The starting design was a 72-residue helical minibinder set against a RING-type domain-containing protein from Bdelloidea, possibly just one domain of it. The structures and outcomes here were all computed, with no affinity measurement behind them.

Target sequence: MVGYNSKNLDDIQSLYKCNCCLLILREPVQLIDCAHRMCQSCASDQSGNTITCAECGEQTMREKLILDRGFKNDMQTLLIICSLCSWTGLLNIYQNHLDQYHPNPICDSCSQKFNSVNDLNRHIQHDCEKITLNCPLKQIGCEEMVNI

Starting binder: PSREEMLRFIRRMLIVFGVSEEDKRAFERAVERASDDTVLFAYEAMKEISQVRYPRHRRLHVRYLIAWLARQ

Folding the sequences together gives this model.
Amino acid sequence: MVGYNSKNLDDIQSLYKCNCCLLILREPVQLIDCAHRMCQSCASDQSGNTITCAECGEQTMREKLILDRGFKNDMQTLLIICSLCSWTGLLNIYQNHLDQYHPNPICDSCSQKFNSVNDLNRHIQHDCEKITLNCPLKQIGCEEMVNI
Amino acid sequence: PSREEMLRFIRRMLIVFGVSEEDKRAFERAVERASDDTVLFAYEAMKEISQVRYPRHRRLHVRYLIAWLARQ
């Protein structure tokens, strides 16, 4: 799984976003040694006894991860614009909207169908060959869009 | 941060991004003779790469950075 995607993602404060998938935190865990947060699933996707923060590189023992229920509760009132339609609502009911109205979503870039919005978003994050972006390394001469 | 702290950060991020063992070895060869200024630049570049929205693209940009390091 990955975090929640939304059309207003850029308007969401960074503290509500996963340091690994850069989406809105899903089941946030706190990395005690740096206090940064990631999705529980993003932490589970790392192997071994330590979790490395994707923002700062600090390592936390897996058994020291704290499921941040208080922070999750604070997130429930975030205003969300659905990534797939015009629906607007609070985060705490967003998954119900996605399940009811987007059961078999399609990737706009490659036209592949998925069995859930979360599977679609995981595809966009990790697998889609049609998505491009500008290279962040312009200072060293990288100006090409990545199209794989 | 010190040279060692910067290299430690970069090495950890190579693991997080799922960079191949071949690319990790290329990185170690490239930084063996790298100046402190070159390492600082790579460190700042790695922080920018960590903000790339899609993890697949992070690996591609790391490969570009390693190739650049090898030319320094």

In the model, the binder's helix 1 laid Phe9, Arg12, Met13 and Val16 against the target stretch from Thr52 to Gln59. Helix 3 reached target Leu137 and Ile140. The following loop and helix 4 ran along the target from Ile124 to Ile148, with binder Arg58 reaching across to the backbone of target Cys20.

## Candidate 1: P55F

Binder Pro55, at the start of helix 4, rested on target Gln125 and His126. With P55F, predicted binding came out stronger than for the starting design.

The phenylalanine packed against target Cys20, Cys21 and His126, and its backbone hydrogen-bonded to that of Gln125. Binder Arg59 also gained a bond to the target's His126 backbone. The gain probably came from a ring that bridged two target segments, together with a backbone NH that proline lacks. This design became the incumbent.

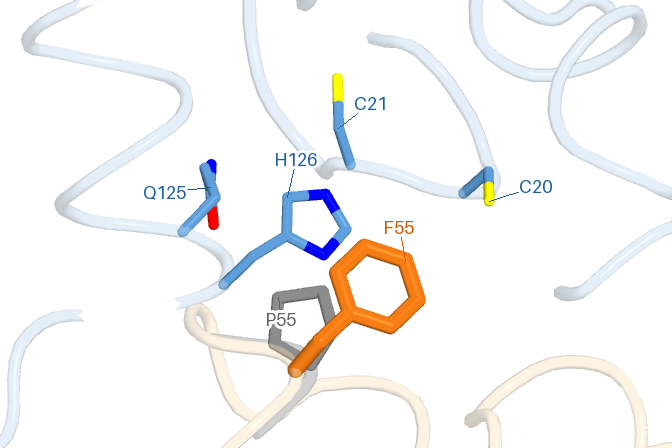
P55F beside target Cys20, Cys21, Gln125 and His126, with the old side chain gray, the new one orange and target residues blue. The close-ups each come from a single predicted structure, whose polar contacts are dashed; the description keeps to bonds found in a majority of the models.

## Candidate 2: E48Q, R53A, R56I

Binder Glu48 in helix 3 grazed target Pro136 and Gln139, Arg53 in the loop hydrogen-bonded to target Asn5, and Arg56 in helix 4 lay on target Glu129. These substitutions left modelled affinity about where it was, and the incumbent stayed.

Gln48 met target Leu137, Ala53 bonded to target Gln125 through its backbone, and Ile56 packed on target His126, Asp127, Glu129 and Ile148. Either the arginine side chains mattered little, or the new contacts made up for them.

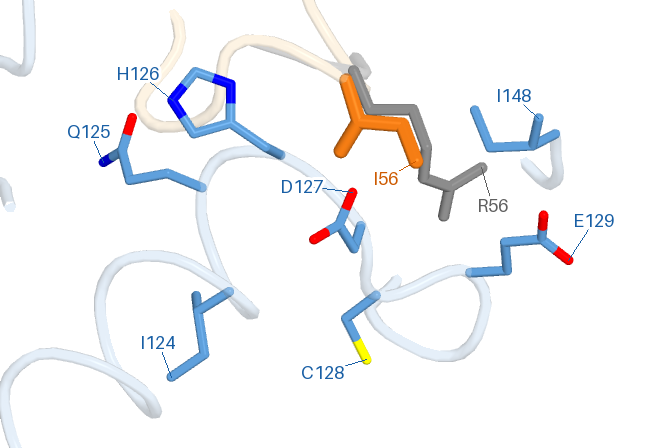
R56I with target Ile124 through Glu129 and Ile148.

## Candidate 3: V16I, F41I, I49A

Binder Val16 in helix 1 touched target Thr52. In helix 3, Phe41 lay on target Gln139 and Ile140, and Ile49 on Leu137. Judged against the incumbent, this variant's predicted hold was neither firmer nor looser, and it was set aside.

Ile16 extended to target Ala54, while Ile41 only brushed Ile140 and Ala49 lost steady contact. Helix 3 seemed to tolerate trimming, though helix 1 may have compensated.

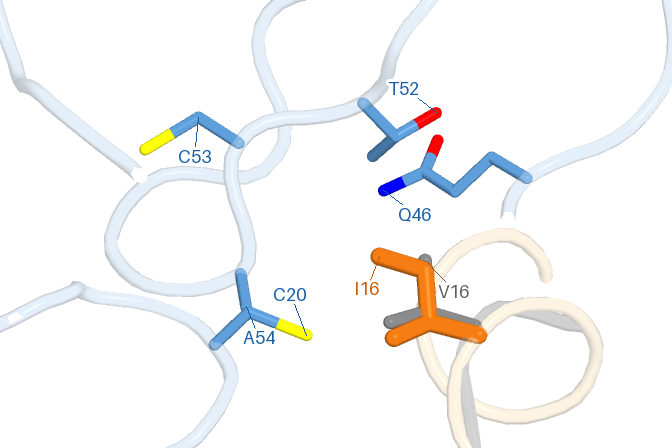
V16I near target Thr52, Cys53 and Ala54.

## Candidate 4: I15T, T38D, H57E

Binder Ile15 in helix 1 and Thr38 in helix 3 had no lasting target contact. His57 in helix 4 packed along target Ile131 to Leu133 and bonded to the Ile131 backbone. Together the substitutions were predicted to favor complex formation, and all were carried forward.

Glu57 kept target Leu133 and hydrogen-bonded to the backbone of Asn134, plausibly because a carboxylate suits an exposed backbone NH. Binder Glu48 and Leu65 picked up target Leu137 and Ile140, respectively. Thr15 and Asp38 stayed off the interface, which made H57E the natural suspect, but it was never tested alone.

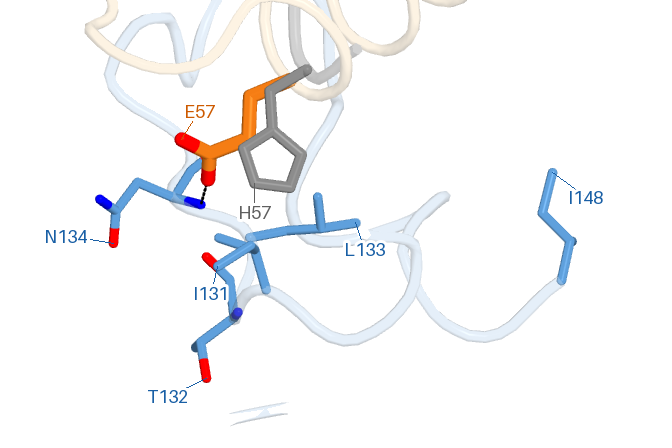
H57E alongside target Ile131 through Asn134.

## Candidate 5: R53P, F55R, Y64F

The backbones of binder Arg53 and Phe55 bonded to target Gln125, and the Phe55 ring covered target Cys20, Cys21 and His126. Further along helix 4, Tyr64 packed on target Ile140, Cys142 and Met145. The incumbent was predicted to be by far the better binder.

The variant could not be placed reliably, so there were no new contacts to read. Proline could have strained the loop, and arginine would put a charge where the ring had sat, but the effects could not be separated.

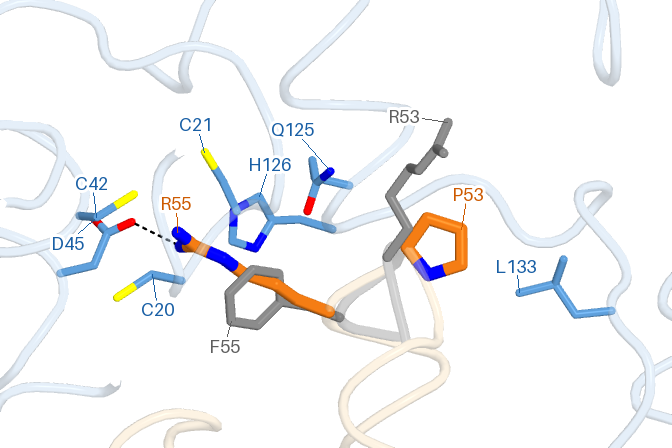
F55R and R53P with target residues including Cys20, Cys21, Gln125 and His126.

## Candidate 6: F41M, I49L, A67L

Binder Phe41 lay on target Gln139 and Ile140, and Ile49 on Leu137, while Ala67 in helix 4 made no regular contact. With these substitutions, computed binding came out weaker than for the incumbent.

Met41 only skimmed the old partners, Leu49 added target Pro136, and Leu67 found nothing. Binder Arg12 lost its bond to target Gln59, and Tyr54 its packing on target Gln125. Since candidate 3 had tolerated a similar loss at position 41, that alone was a poor explanation.

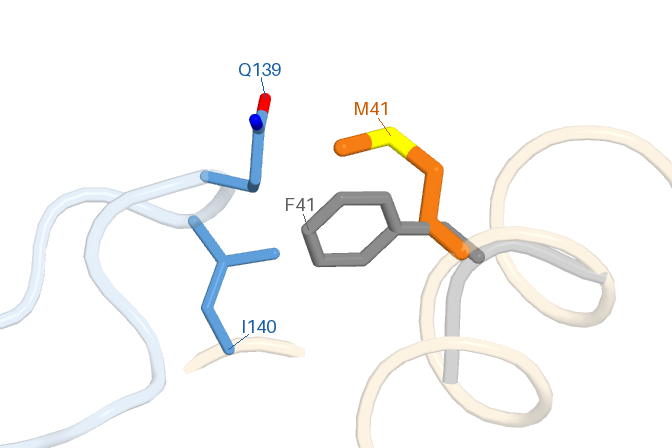
F41M next to target Gln139 and Ile140.

## Candidate 7: F55Y

This substitution added a hydroxyl to binder Phe55, which sat among target Cys20, Cys21, Gln125 and His126. Predicted affinity fell, and phenylalanine was kept.

Tyr55 gained a hydrogen bond to the target's Cys20 backbone but no longer packed on Cys21. The new bond apparently did not repay the lost packing and the cost of taking a hydroxyl out of water.

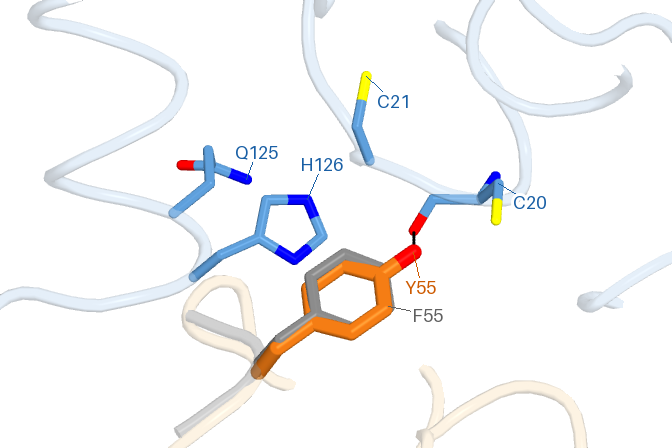
F55Y among target Cys20, Cys21, Gln125 and His126.

## Candidate 8: E48D

Binder Glu48 leaned on target Leu137, and E48D shortened it by a methylene. The variant's modelled grip was much the same as the incumbent's, so it was not adopted.

Asp48 had no persistent contact with the target. An acidic side chain resting on a leucine had probably contributed little.

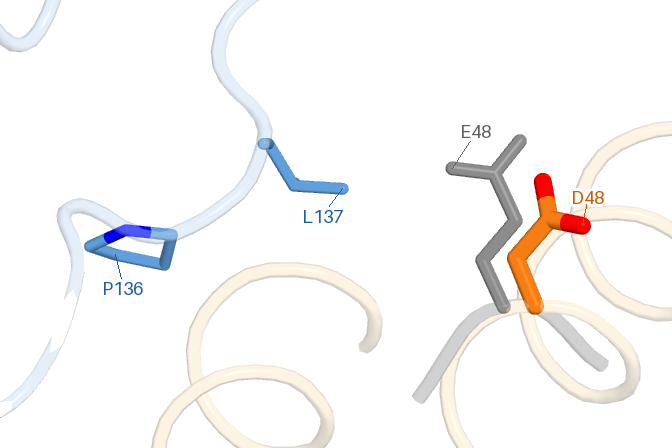
E48D near target Pro136 and Leu137.

## Candidate 9: F55L, A67Y

Binder Phe55 spanned the target's Cys20–Cys21 and Gln125–His126 segments, whereas Ala67 had no steady partner. The pair was predicted to disfavor complex formation strongly, and was dropped.

Leu55 retained the backbone bond to target Gln125 but none of the ring's packing, and binder Arg59 let go of the target's His126 backbone. Tyr67 remained off the interface. This suggested that position 55 needed the ring as well as a free NH, although A67Y may have shared the blame.

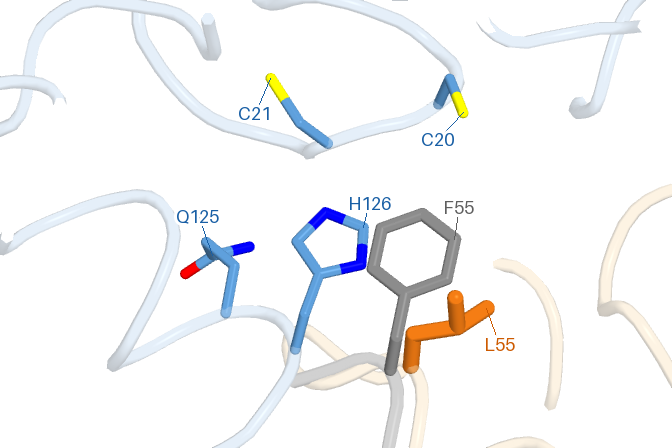
F55L with target Cys20, Cys21, Gln125 and His126.

## Candidate 10: R59W

Binder Arg59 in helix 4 hydrogen-bonded to the backbone of target His126. Against R59W, the incumbent remained much the better predicted binder.

No dependable pose emerged for the variant. Arginine offers a backbone carbonyl good donors on a long, flexible stalk, and a bulky indole probably could neither reproduce that reach nor fit comfortably.

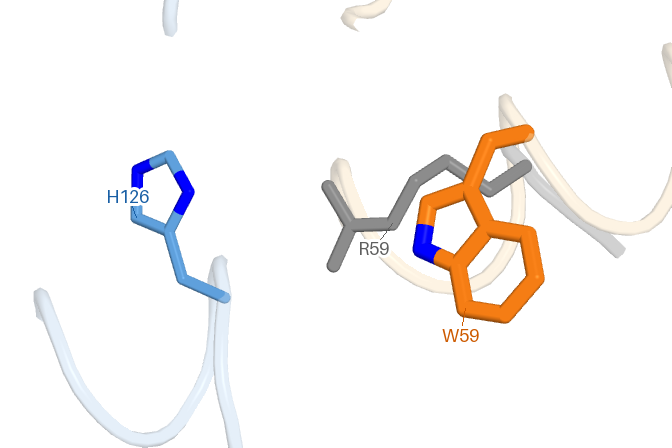
R59W beside target His126.

## Candidate 11: Y64F

Binder Tyr64, which packed on target Ile140, Cys142 and Met145, here lost its hydroxyl. Predicted binding came out about equal to the incumbent's, and tyrosine stayed.

Phe64 kept those partners and added target Gly141, so the ring appeared to do the work. That also pointed to R53P or F55R as the likelier trouble in candidate 5.

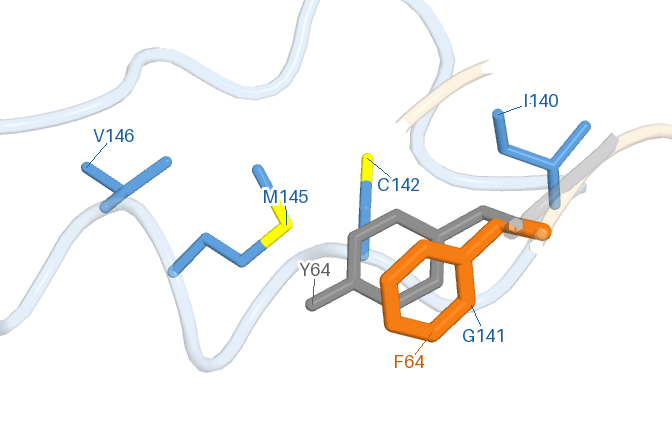
Y64F against target Ile140, Gly141, Cys142 and Met145.

## Candidate 12: F9Y, R53K, R59Y

Binder Phe9 in helix 1 covered target Cys56 and Gly57. Arg53 bonded through its backbone to target Gln125, and Arg59 bonded to the target's His126 backbone. With these replaced, computed affinity dropped sharply, and the incumbent stood.

Tyr9 and Lys53 preserved the old contacts, but Tyr59 made no stable one, and binder Arg12 lost its packing on target Thr52 and its bond to Gln59. Given candidate 10, losing Arg59 was the likeliest cause.

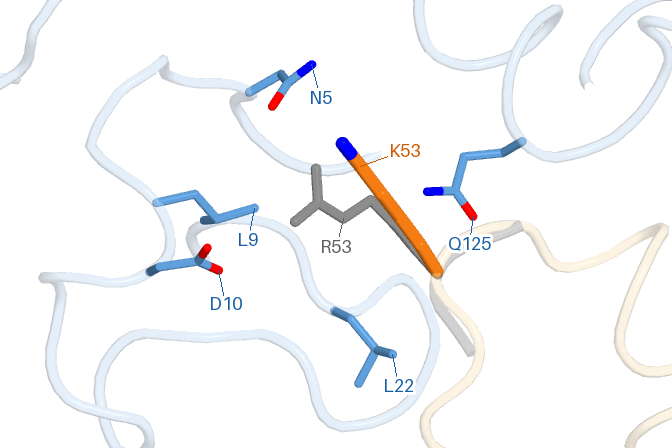
R53K with target Asn5, Leu9, Asp10, Leu22 and Gln125.

## Candidate 13: S50L, Y64M, A67I

Binder Ser50 in helix 3 just reached target Leu22 and Ala54, Tyr64 lay on target Ile140, Cys142 and Met145, and Ala67 stood clear. The variant's predicted hold was far looser than the incumbent's.

Leu50 gained packing on target Ala54 and Ile67 on Met145, while Met64 kept Cys142 and Met145 but lost Ile140. A flexible chain may have replaced the flat ring poorly, or the larger residues may have crowded the interface; the contacts did not settle it.

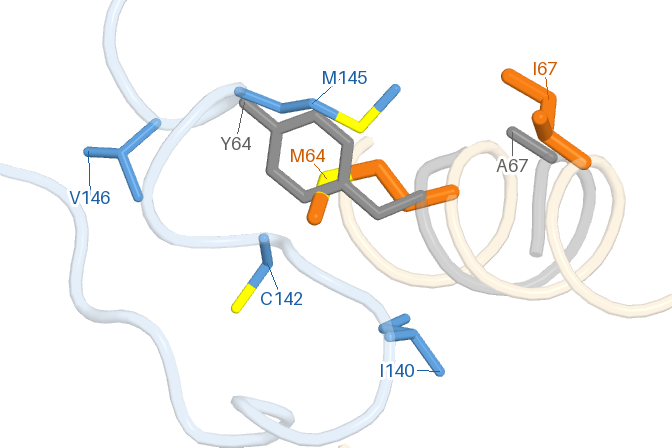
Y64M and A67I near target Ile140, Cys142, Met145 and Val146.

## Candidate 14: M13Y, R53H, Y64G

Binder Met13 in helix 1 packed on target Ala54, the Arg53 backbone held target Gln125, and Tyr64 covered the target's Ile140, Cys142 and Met145. In the prediction these substitutions weighed heavily against complex formation, and none was kept.

The model gave no trustworthy arrangement. Glycine would remove the ring and tends to destabilize helices, and tyrosine may have been too large at position 13, but neither was isolated.

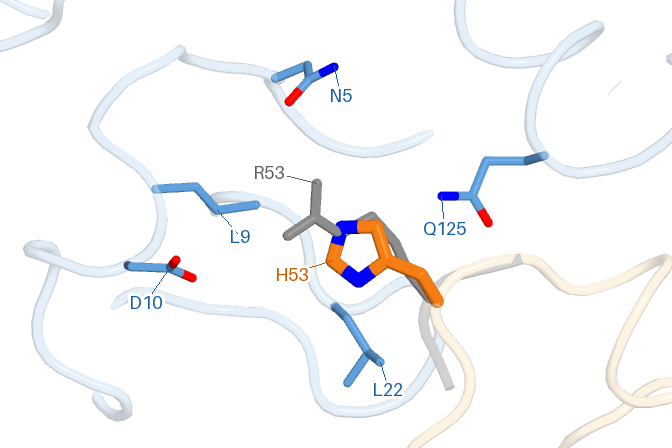
R53H with target Asn5, Leu9, Asp10, Leu22 and Gln125.

## Candidate 15: V16L, E57D, L65M

Binder Val16 touched target Thr52, Glu57 packed on target Leu133 and bonded to the Asn134 backbone, and Leu65 in helix 4 met target Ile140. The incumbent was expected to outperform this variant by a wide margin.

Leu16 shifted to target Gln46 and Ala54, and Met65 scarcely reached Ile140. Asp57 kept Leu133 but lost the hydrogen bond, presumably being too short. Binder Arg59 also lost its bond to target His126, so several losses may have added up.

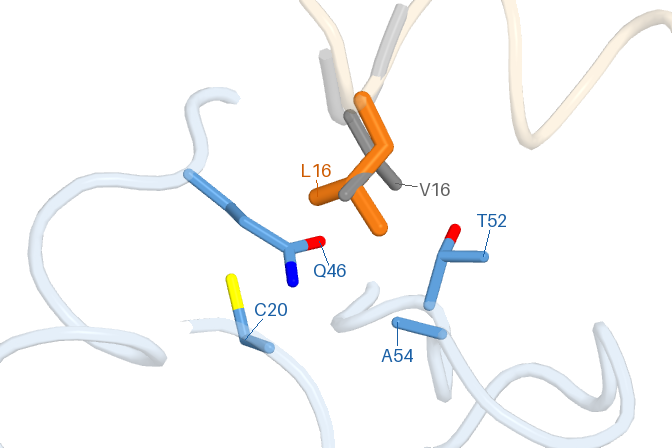
V16L among target Cys20, Gln46, Thr52 and Ala54.

## Candidate 16: F41Q, R56Q, R58H

Binder Phe41 rested on target Gln139 and Ile140, Arg56 lay on target Glu129, and Arg58 bonded to the target's Cys20 backbone. With these substitutions, predicted binding came out far weaker than for the incumbent.

The complex could not be modelled with confidence. Positions 41 and 56 had each accepted isoleucine in other combinations, so suspicion fell on histidine being too short to replace Arg58, though the glutamines were not cleared.

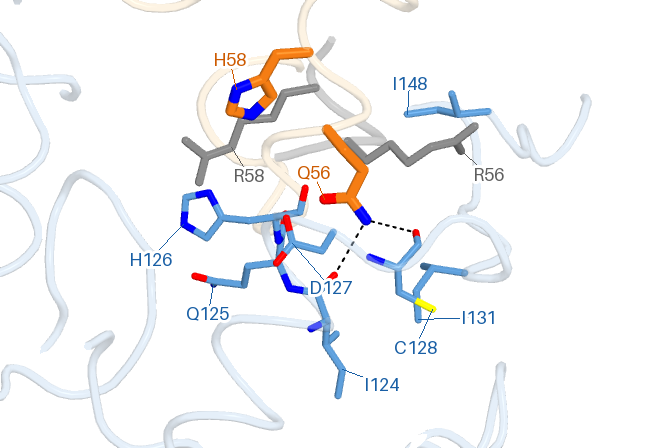
R56Q and R58H with target Ile124 through Cys128, Ile131 and Ile148.

## Candidate 17: R12L, R59K, Y64G

Binder Arg12 packed on target Thr52 and Gln59, and bonded to Gln59 and the Gly57 backbone. Arg59 held the target's His126 backbone, and Tyr64 covered target Ile140, Cys142 and Met145. On their replacement, modelled affinity fell steeply, and the incumbent was retained.

Leu12 kept the packing but could not form the side-chain hydrogen bonds. Neither Lys59 nor Gly64 stayed in contact. Any of these losses could have mattered, and positive charge alone did not preserve the bond from position 59.

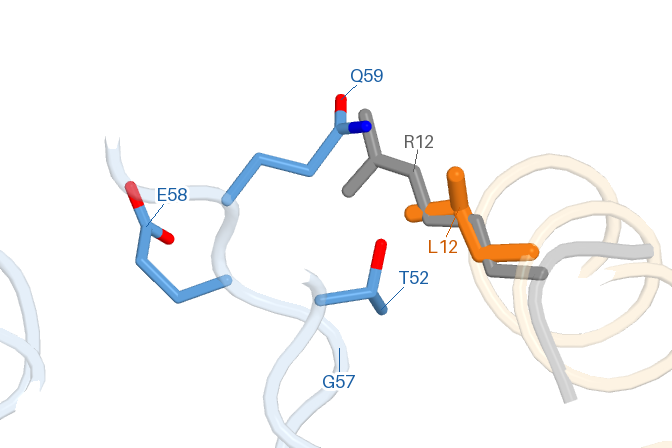
R12L against target Thr52, Gly57, Glu58 and Gln59.

## Candidate 18: V52T, H61A

Binder Val52 in the loop packed on target Pro136. His61 in helix 4 lay on target Cys135 and Pro136 and bonded to the Asn134 backbone. Judged against the incumbent, the variant's predicted hold was firmer, and it took over with both substitutions.

Thr52 only lightly touched target Leu22 and Pro136. Ala61 gave up the hydrogen bond but packed on target Pro136 and Leu137, and binder Arg56 gained a bond to the target's Cys128 backbone. A small, helix-favoring residue may have let helix 4 settle better, though the credit belonged to the pair.

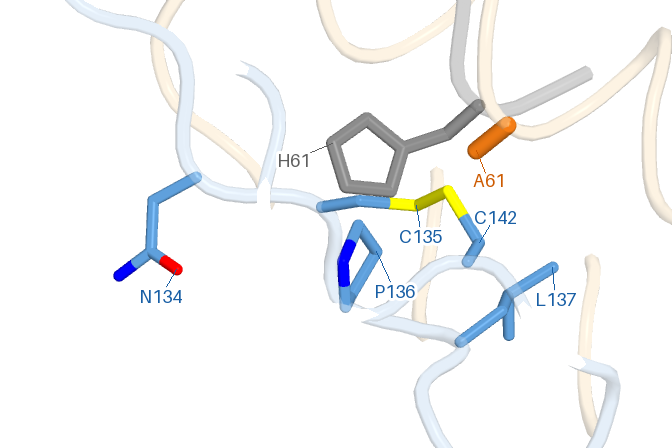
H61A beside target Asn134 through Leu137 and Cys142.

## Candidate 19: E48D

In the new incumbent, binder Glu48 packed on target Pro136. E48D was predicted to leave complex formation essentially unaffected, and glutamate stayed.

Asp48 made only glancing contact with target Pro136. As in candidate 8, the position seemed peripheral.

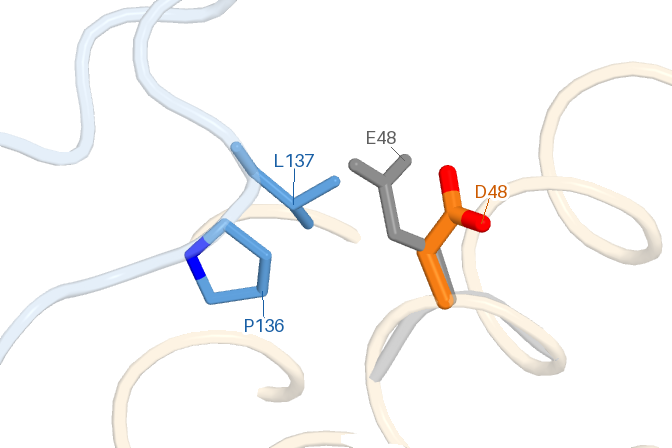
E48D next to target Pro136 and Leu137.

## What the target wants

The best design was candidate 18, carrying I15T, T38D, V52T, P55F, H57E and H61A. It was predicted to bind far better than the start, with a confidently modelled interface.

Final binder: PSREEMLRFIRRMLTVFGVSEEDKRAFERAVERASDDDVLFAYEAMKEISQTRYFRERRLAVRYLIAWLARQ

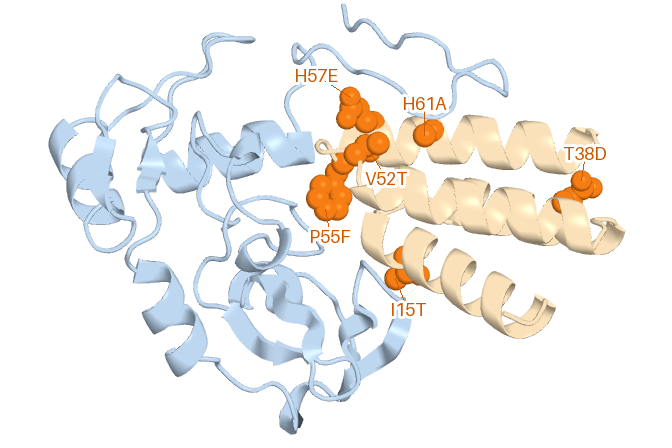
The final complex, with the target pale blue, the binder pale orange and side chains that differ from the start as orange spheres.

The predictions favored an interface carried by the binder's helix 4. The clearest preferences were phenylalanine at 55, between target Cys20 and His126, and arginine at 59, reaching the His126 backbone. Less directly, they supported long polar side chains aimed at other target backbone groups: Glu57 to Asn134, Arg58 to Cys20 and, from helix 1, Arg12 to Gly57.

Around the target's nonpolar stretch from Pro136 to Cys142, the favored arrangement was an aromatic ring at binder position 64, with or without a hydroxyl, flanked by Leu65 and Trp68, with a small Ala61 (introduced together with Thr52). Position 48 was permissive, and 41 and 49 tolerated smaller nonpolar residues in one combination.

The predictions argued against tyrosine at 55 and tryptophan at 59. On evidence from combined substitutions, they also discouraged other replacements at those positions, shortening Glu57 or Arg58, removing the ring at 64 and adding bulk at 67.